Interviewer: What chemical problem does this site on elongation factor 1-beta, from the TACK group, pose?

Designer: Its strands and loops set hydrophobic side chains beside acidic ones, and covering the former risks stripping water from the latter. Every structure and effect here is predicted, with nothing drawn from measurement.

Interviewer: The target sequence is: MGAILVVYKVFPEDIVEDFEPLKAKIKAILPQASAIEGWGTEDVAFGLKALLVQIRFPEDKMGVVEEFEQALAKIQGVSQAEAFNIRRTSRD

The starting minibinder, our first reference, is: NRLSREYLQRIRRARKSIRQAVAFFRKHGLTRQLASAERVERDFNADLAILERRPSDAAFDRFRKKHMKAFTNLVTKNEADIRAAANQ

The predicted pose of the binder on its target:
């Protein structure tokens, strides 16, 4: 069974140094059969940092990616979220 | 007032970030983004003058939320242009 791997860049509404609260909110909206594979941060500009998250979604569940993306954009404290690395994997 | 000193440091750091954005957009000829950044700076400075006259923890929290939301939205909406200009 294949999977869809997406890396999201999540821009906060404030200059954030401790991302643990935002990570917890993202974990709370993770769809069934999906997994967080990793976290990162990126300096954006002028002291603002973004949170990076890689998520594995099941390839055979309709709408799971859209459901997650809609929920992610509605998290309080998120200015913008965008996918910028989308891949399909073959099950091996 | 210990909280007031910490708030002043936070305000100065935020103002520095806003000034850096204005300077960056001006330097790289990003005219639409510059106009937006100058509006953010003007609104920040106007409300800062009000906050300094009547300081309180609640007033600071409202000030920070309003202006940091405006600033972070400015930066995130223009991230691609900022990145492209920085790579020149």
């Amino acid at each position: 069974m294949g999977a869809i791997l997406v890396v999201y860049k999540v821009f906060p509404e404030d200059i954030v140094e401790d991302f643990e609260p935002l990570k917890a909110k993202i974990k709370a909206i993770l769809p069934q059969a999906s997994a967080i594979e990793g976290w990162g941060t990126e300096d954006v500009a002028f002291g603002l940092k973004a949170l990076l998250v890689q998520i594995r979604f099941p390839e055979d569940k309709m709408g799971v990616v859209e459901e997650f993306e809609q929920a992610l954009a509605k998290i309080q404290g998120v200015s913008q979220a965008e996918a910028f690395n989308i891949r399909r994997t073959s099950r091996d | 007032n210990r909280l007031s000193r910490e708030y002043l440091q936070r305000i100065r750091r935020a103002r520095k970030s806003i000034r850096q954005a204005v300077a960056f957009f001006r330097k790289h000829g990003l005219t639409r983004q510059l106009a937006s950044a100058e509006r953010v700076e003007r609104d920040f400075n106007a409300d800062l003058a009000i906050l300094e006259r009547r300081p309180s923890d609640a007033a600071f929290d409202r000030f920070r939320k309003k202006h940091m939301k405006a600033f972070t939205n400015l930066v995130t909406k223009n991230e691609a242009d900022i990145r492209a200009a920085a790579n020149q």

What is the binding consequence of F71I, in the binder's helix 3?

Designer: Predicted binding is about unaltered, so the reference stays. Isoleucine gives up the ring's contact with target F46, but binder Q20 and F25 now meet that residue, perhaps compensating.

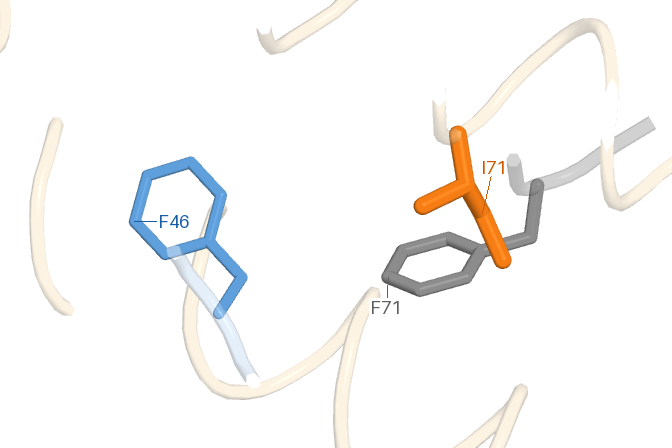
F71I beside target F46, with the old side chain gray, the new one orange and target residues blue. Throughout, dashed lines are the polar contacts of just the one model drawn; the description keeps to bonds found in a majority of the models.

Interviewer: How does V75K, in helix 3, alter recognition?

Designer: Predicted recognition worsens sharply. Valine rests against target F46 and L48, whereas the lysine variant cannot be placed reliably. A charge probably suits that hydrophobic patch poorly.

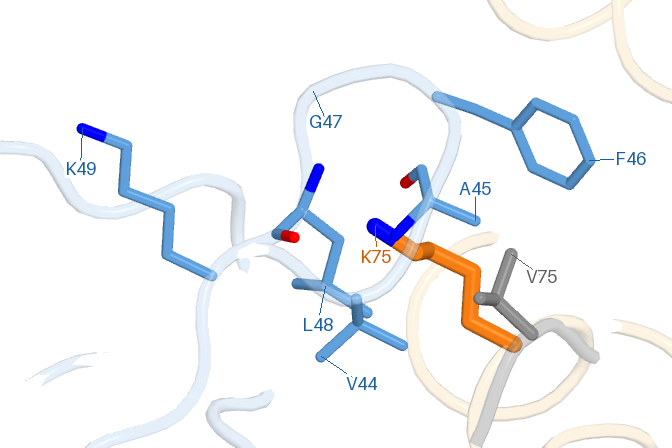
V75K laid onto the earlier design's pose, beside target V44 through K49.

Interviewer: What would you expect I82L to do to binding strength?

Designer: Probably nothing, by prediction. Either isomer reaches target F46 from helix 3, and binder Q20 adds a contact there without evident benefit.

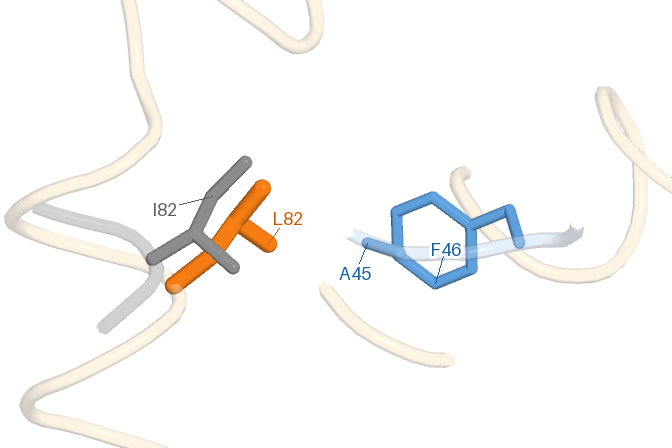
I82L beside target A45 and F46.

Interviewer: Is S17A, in helix 1, the better binder?

Designer: Yes, predicted better, and it becomes the reference. Alanine loses serine's hydrogen bond to the backbone of target F46 but still lies against that residue. Its preference for helices may outweigh the loss.

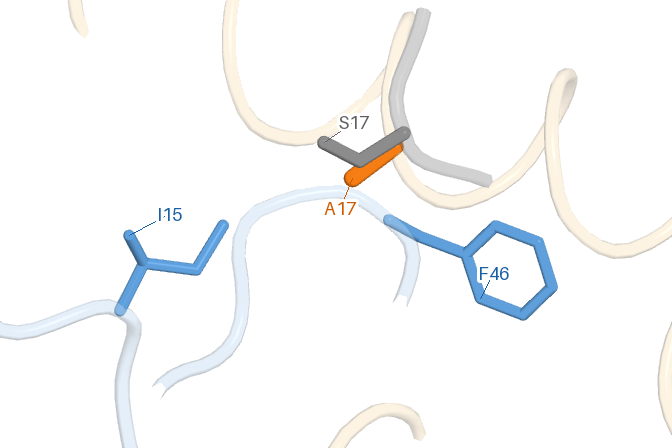
S17A beside target I15 and F46.

Interviewer: If we make A14I, in helix 1, do we lose affinity?

Designer: No, we gain predicted affinity, and the substitution is kept. Alanine has no lasting contact, while isoleucine grazes target D14 and I15. Binder R64 also trades its salt bridge with target D14 for a hydrogen bond to the E13 backbone, so the benefit may be indirect.

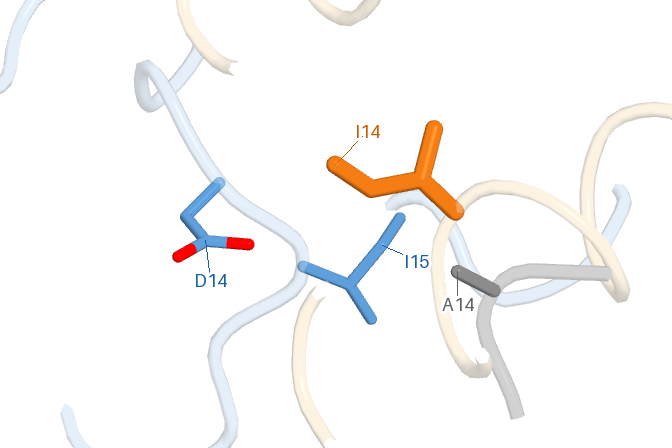
A14I beside target D14 and I15.

Interviewer: How does A17S+T72I fare against the reference?

Designer: It fares better in prediction, and both carry forward. Serine restores its bond to target F46. In helix 3, isoleucine keeps threonine's contacts with target F11 and Q80 and adds L48. Fuller hydrophobic packing is a plausible reason, though this trial isolates neither substitution.

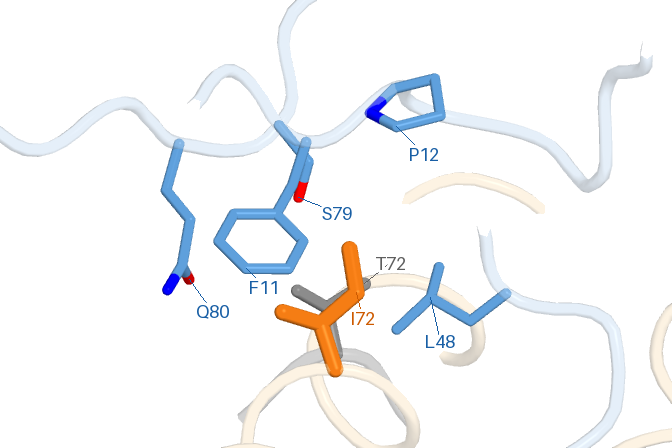
T72I beside target F11, L48 and Q80.

Interviewer: Summarise what V75E means for binding.

Designer: Greatly reduced binding is predicted. Glutamate still meets target F46 and L48 and adds A45, but burying a carboxylate there probably costs more than the contact repays.

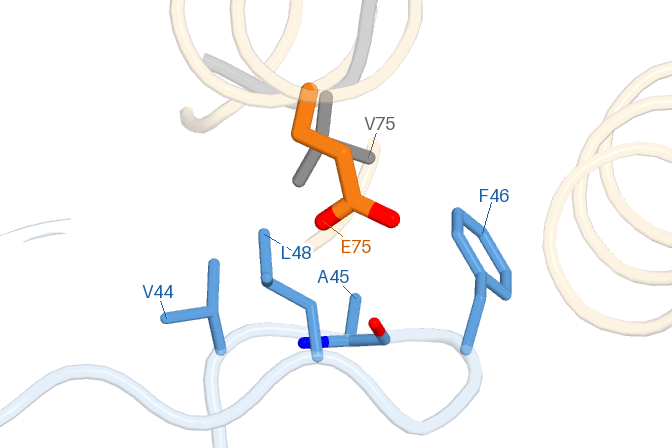
V75E beside target A45, F46 and L48.

Interviewer: What happens to recognition with I14L+R64L?

Designer: Modelled recognition is essentially unchanged, so neither is kept. Binder L14 only brushes target I15, and L64, in helix 3, loses arginine's contacts with target E13 and D14. Binder R10 and R13 make new contacts with that pair, possibly compensating.

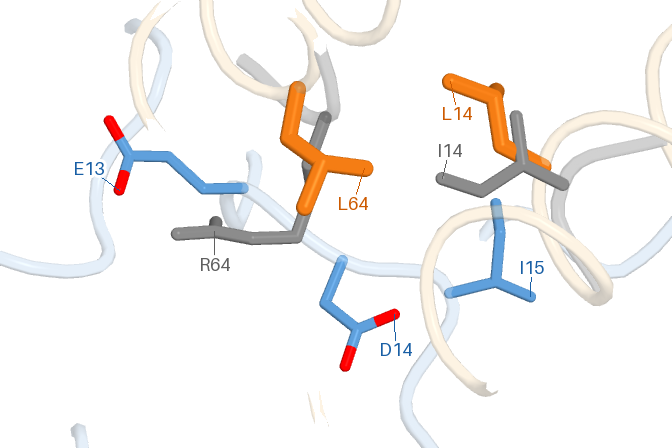
I14L+R64L beside target E13, D14 and I15.

Interviewer: What should I72F do to binding strength?

Designer: It is expected to weaken it greatly. The ring meets the same target F11, L48 and Q80, but binder T76 loses target F11 and binder K65 loses target E13. Its bulk may displace the helix.

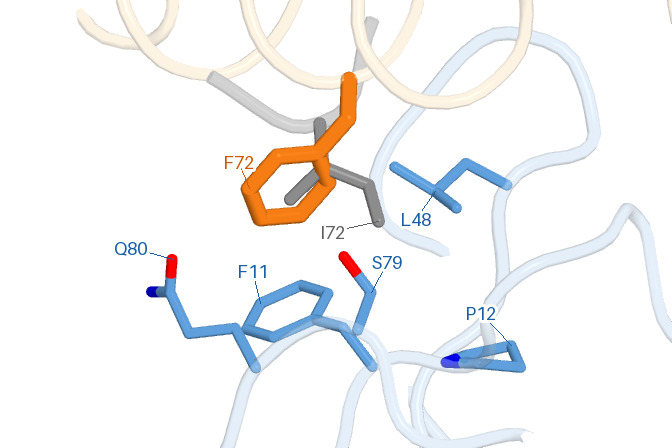
I72F beside target F11, L48 and Q80.

Interviewer: Does K65Y, in helix 3, make a better binder?

Designer: No, predicted worse. Tyrosine lies against target E13 as lysine does, and binder R64 gains a salt bridge there. The contacts don't explain the decline.

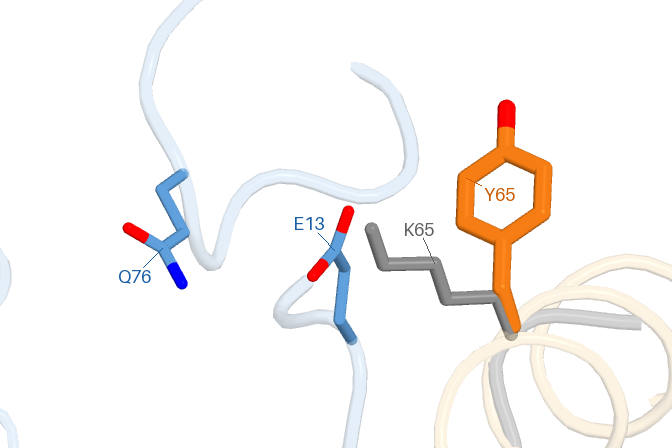
K65Y beside target E13 and Q76.

Interviewer: With M68W, also in helix 3, do we lose affinity?

Designer: Yes, predicted affinity falls. Tryptophan keeps methionine's contacts with target E13, D14 and I15 and reaches L48, which binder F71 then loses. The larger side chain may crowd its neighbours.

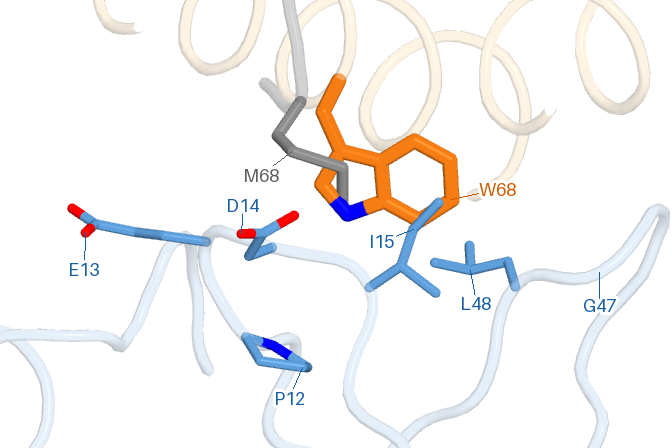
M68W beside target E13, D14, I15 and L48.

Interviewer: How does R10Y+M68N compare with the reference?

Designer: It is predicted to fare far worse. In helix 1, tyrosine forfeits arginine's salt bridge to target D14. Asparagine hydrogen-bonds to target D14 and the E13 backbone but leaves I15. Either loss could matter.

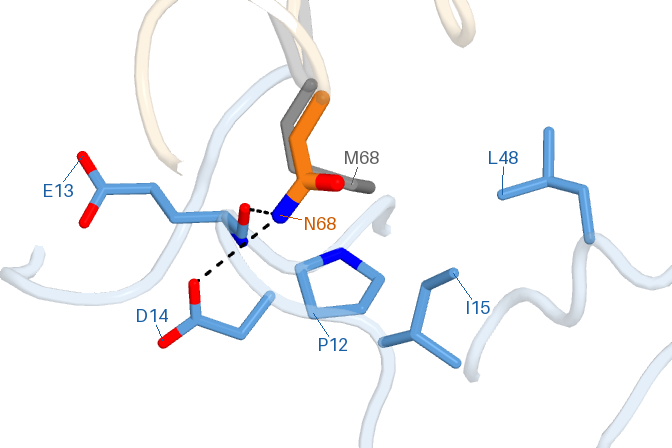
M68N beside target E13, D14 and I15.

Interviewer: What is the consequence of M68D alone?

Designer: Much reduced binding is predicted. Aspartate still touches target D14 and I15, even bonding to the I15 backbone, but it replaces a neutral chain with a negative charge beside D14. Repulsion probably contributes.

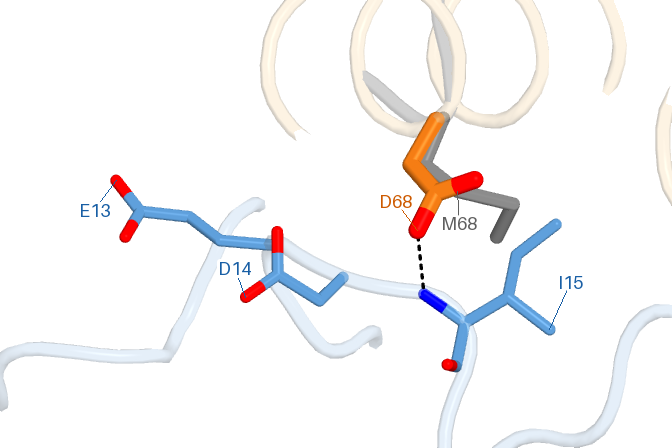
M68D beside target E13, D14 and I15, with the old binder laid onto the new pose.

Interviewer: How does F71Y alter recognition?

Designer: Computed recognition worsens greatly. In this reference, phenylalanine sits against target F46 and L48. Tyrosine keeps L48 and hydrogen-bonds to the target backbone at A45 and F46, but both it and binder V75 lose their packing with F46. Accommodating the hydroxyl may distort the fit.

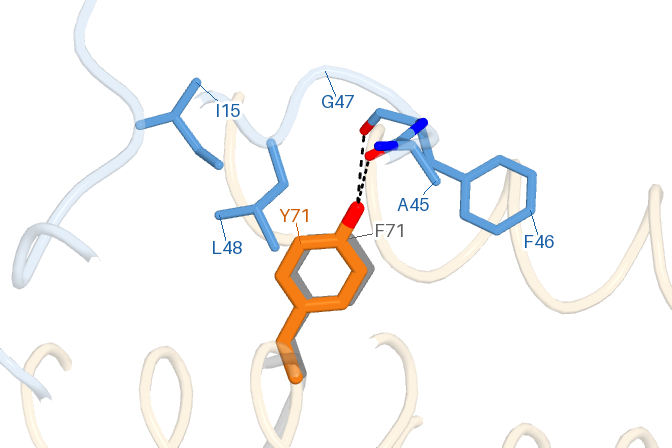
F71Y beside target A45, F46 and L48.

Interviewer: What would you expect from K69N, in helix 3?

Designer: Little change in predicted binding, so the reference stays. Lysine skims target S79 and Q80. Asparagine hydrogen-bonds to the former, and binder N73 to the latter, but these bonds may merely replace bonds to water.

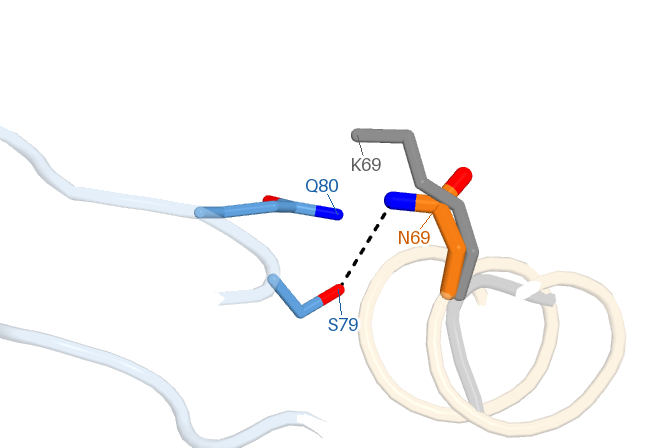
K69N beside target S79 and Q80.

Interviewer: Is R15Q+S17G, in helix 1, the better binder?

Designer: No, predicted comparable, and neither is kept. Binder position 15 has no persistent target contact either way. Glycine lacks serine's bond to target F46 and only grazes it, again suggesting that the bond is dispensable.

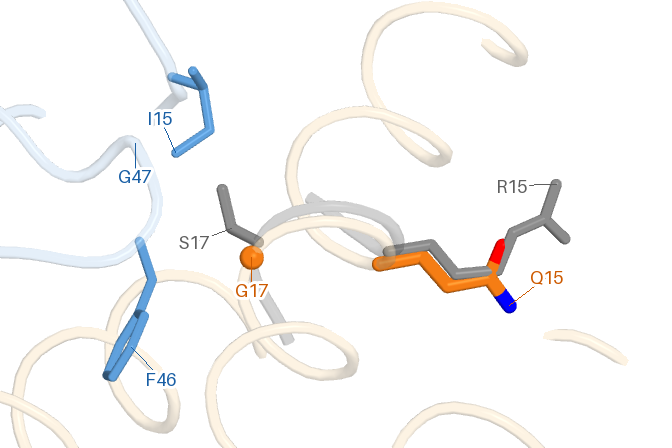
R15Q+S17G with target I15, F46 and G47.

Interviewer: If we make R64K+M68R, do we lose affinity?

Designer: Yes, predicted affinity falls steeply. Binder K64 swaps a bond to the target E13 backbone for a salt bridge with D14. Binder R68 bonds to the target P12 backbone but abandons D14 and I15. Lost packing may be responsible, though the two substitutions aren't separated.

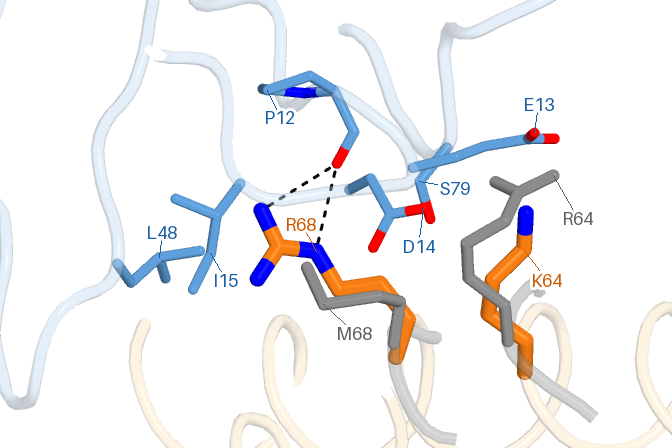
R64K+M68R beside target P12, E13, D14 and I15.

Interviewer: How does I72Q fare?

Designer: Far worse, by prediction. Glutamine retains target F11 and L48, loses Q80, and hydrogen-bonds to target S79 and the P12 backbone. Those bonds apparently cannot repay burying an amide where isoleucine fits.

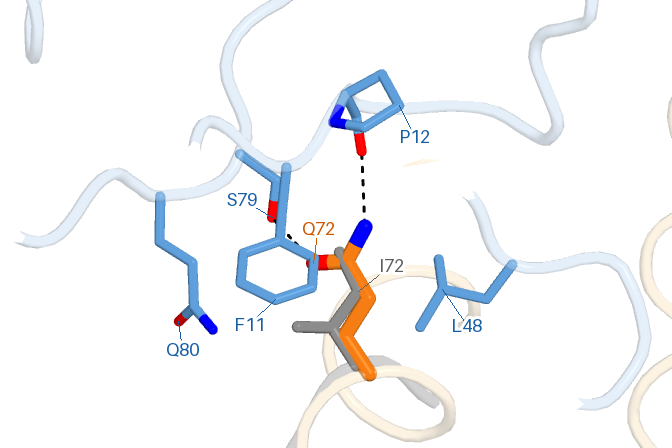
I72Q beside target F11, P12, L48 and S79.

Interviewer: Summarise the effect of A21L, in helix 1.

Designer: Reduced binding is predicted. Leucine touches target F46 as alanine does, but binder V75 loses its contact with that ring, suggesting that room is limited.

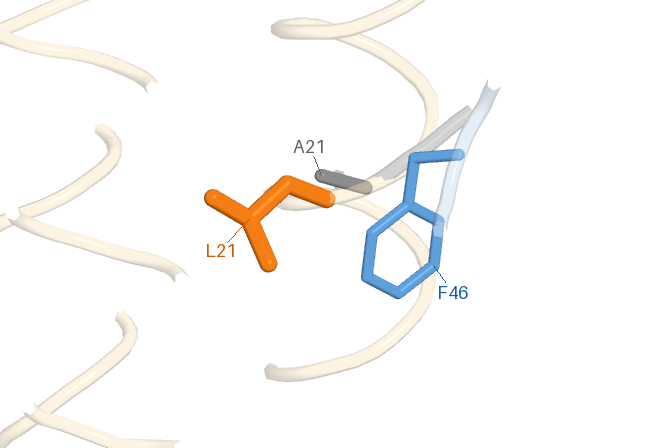
A21L beside target F46.

Interviewer: Which design is best overall?

Designer: The one carrying A14I+T72I, with serine back at position 17. It is predicted to bind far better than the start, through a confidently modelled interface. Its sequence is: NRLSREYLQRIRRIRKSIRQAVAFFRKHGLTRQLASAERVERDFNADLAILERRPSDAAFDRFRKKHMKAFINLVTKNEADIRAAANQ

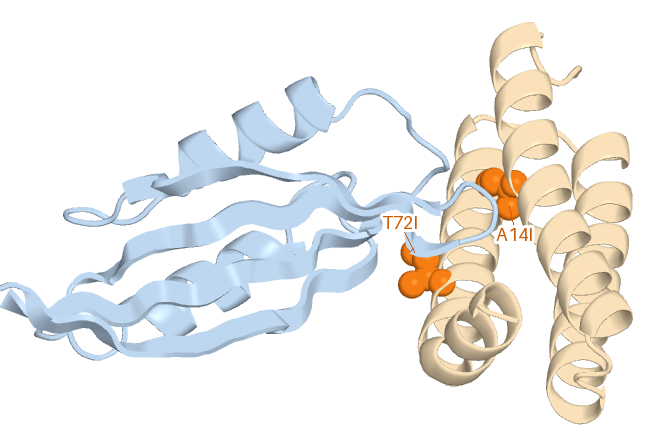
The final complex, target pale blue and binder pale orange, with the A14I+T72I side chains as orange spheres.

Interviewer: What does this target want from a binder?

Designer: The predictions favor a closely fitted hydrophobic face. Binder A21, F24, F71, V75 and I82 gather around target F46, with F71 and V75 also covering L48. Binder I72 supplies a branched nonpolar chain for target F11 and L48, while binder M68 lays a flexible, neutral one along target E13 to I15. At the edge, isoleucine is preferred to alanine at binder position 14, and small residues suit position 17.

They disfavor charge at binder positions 68 and 75, an amide at 72, a hydroxyl on the ring at 71, and extra bulk at 21, 68 or 72. Lysine is preferred to tyrosine at 65. Across these variants, preserving the nonpolar fit appears to matter more than adding hydrogen bonds.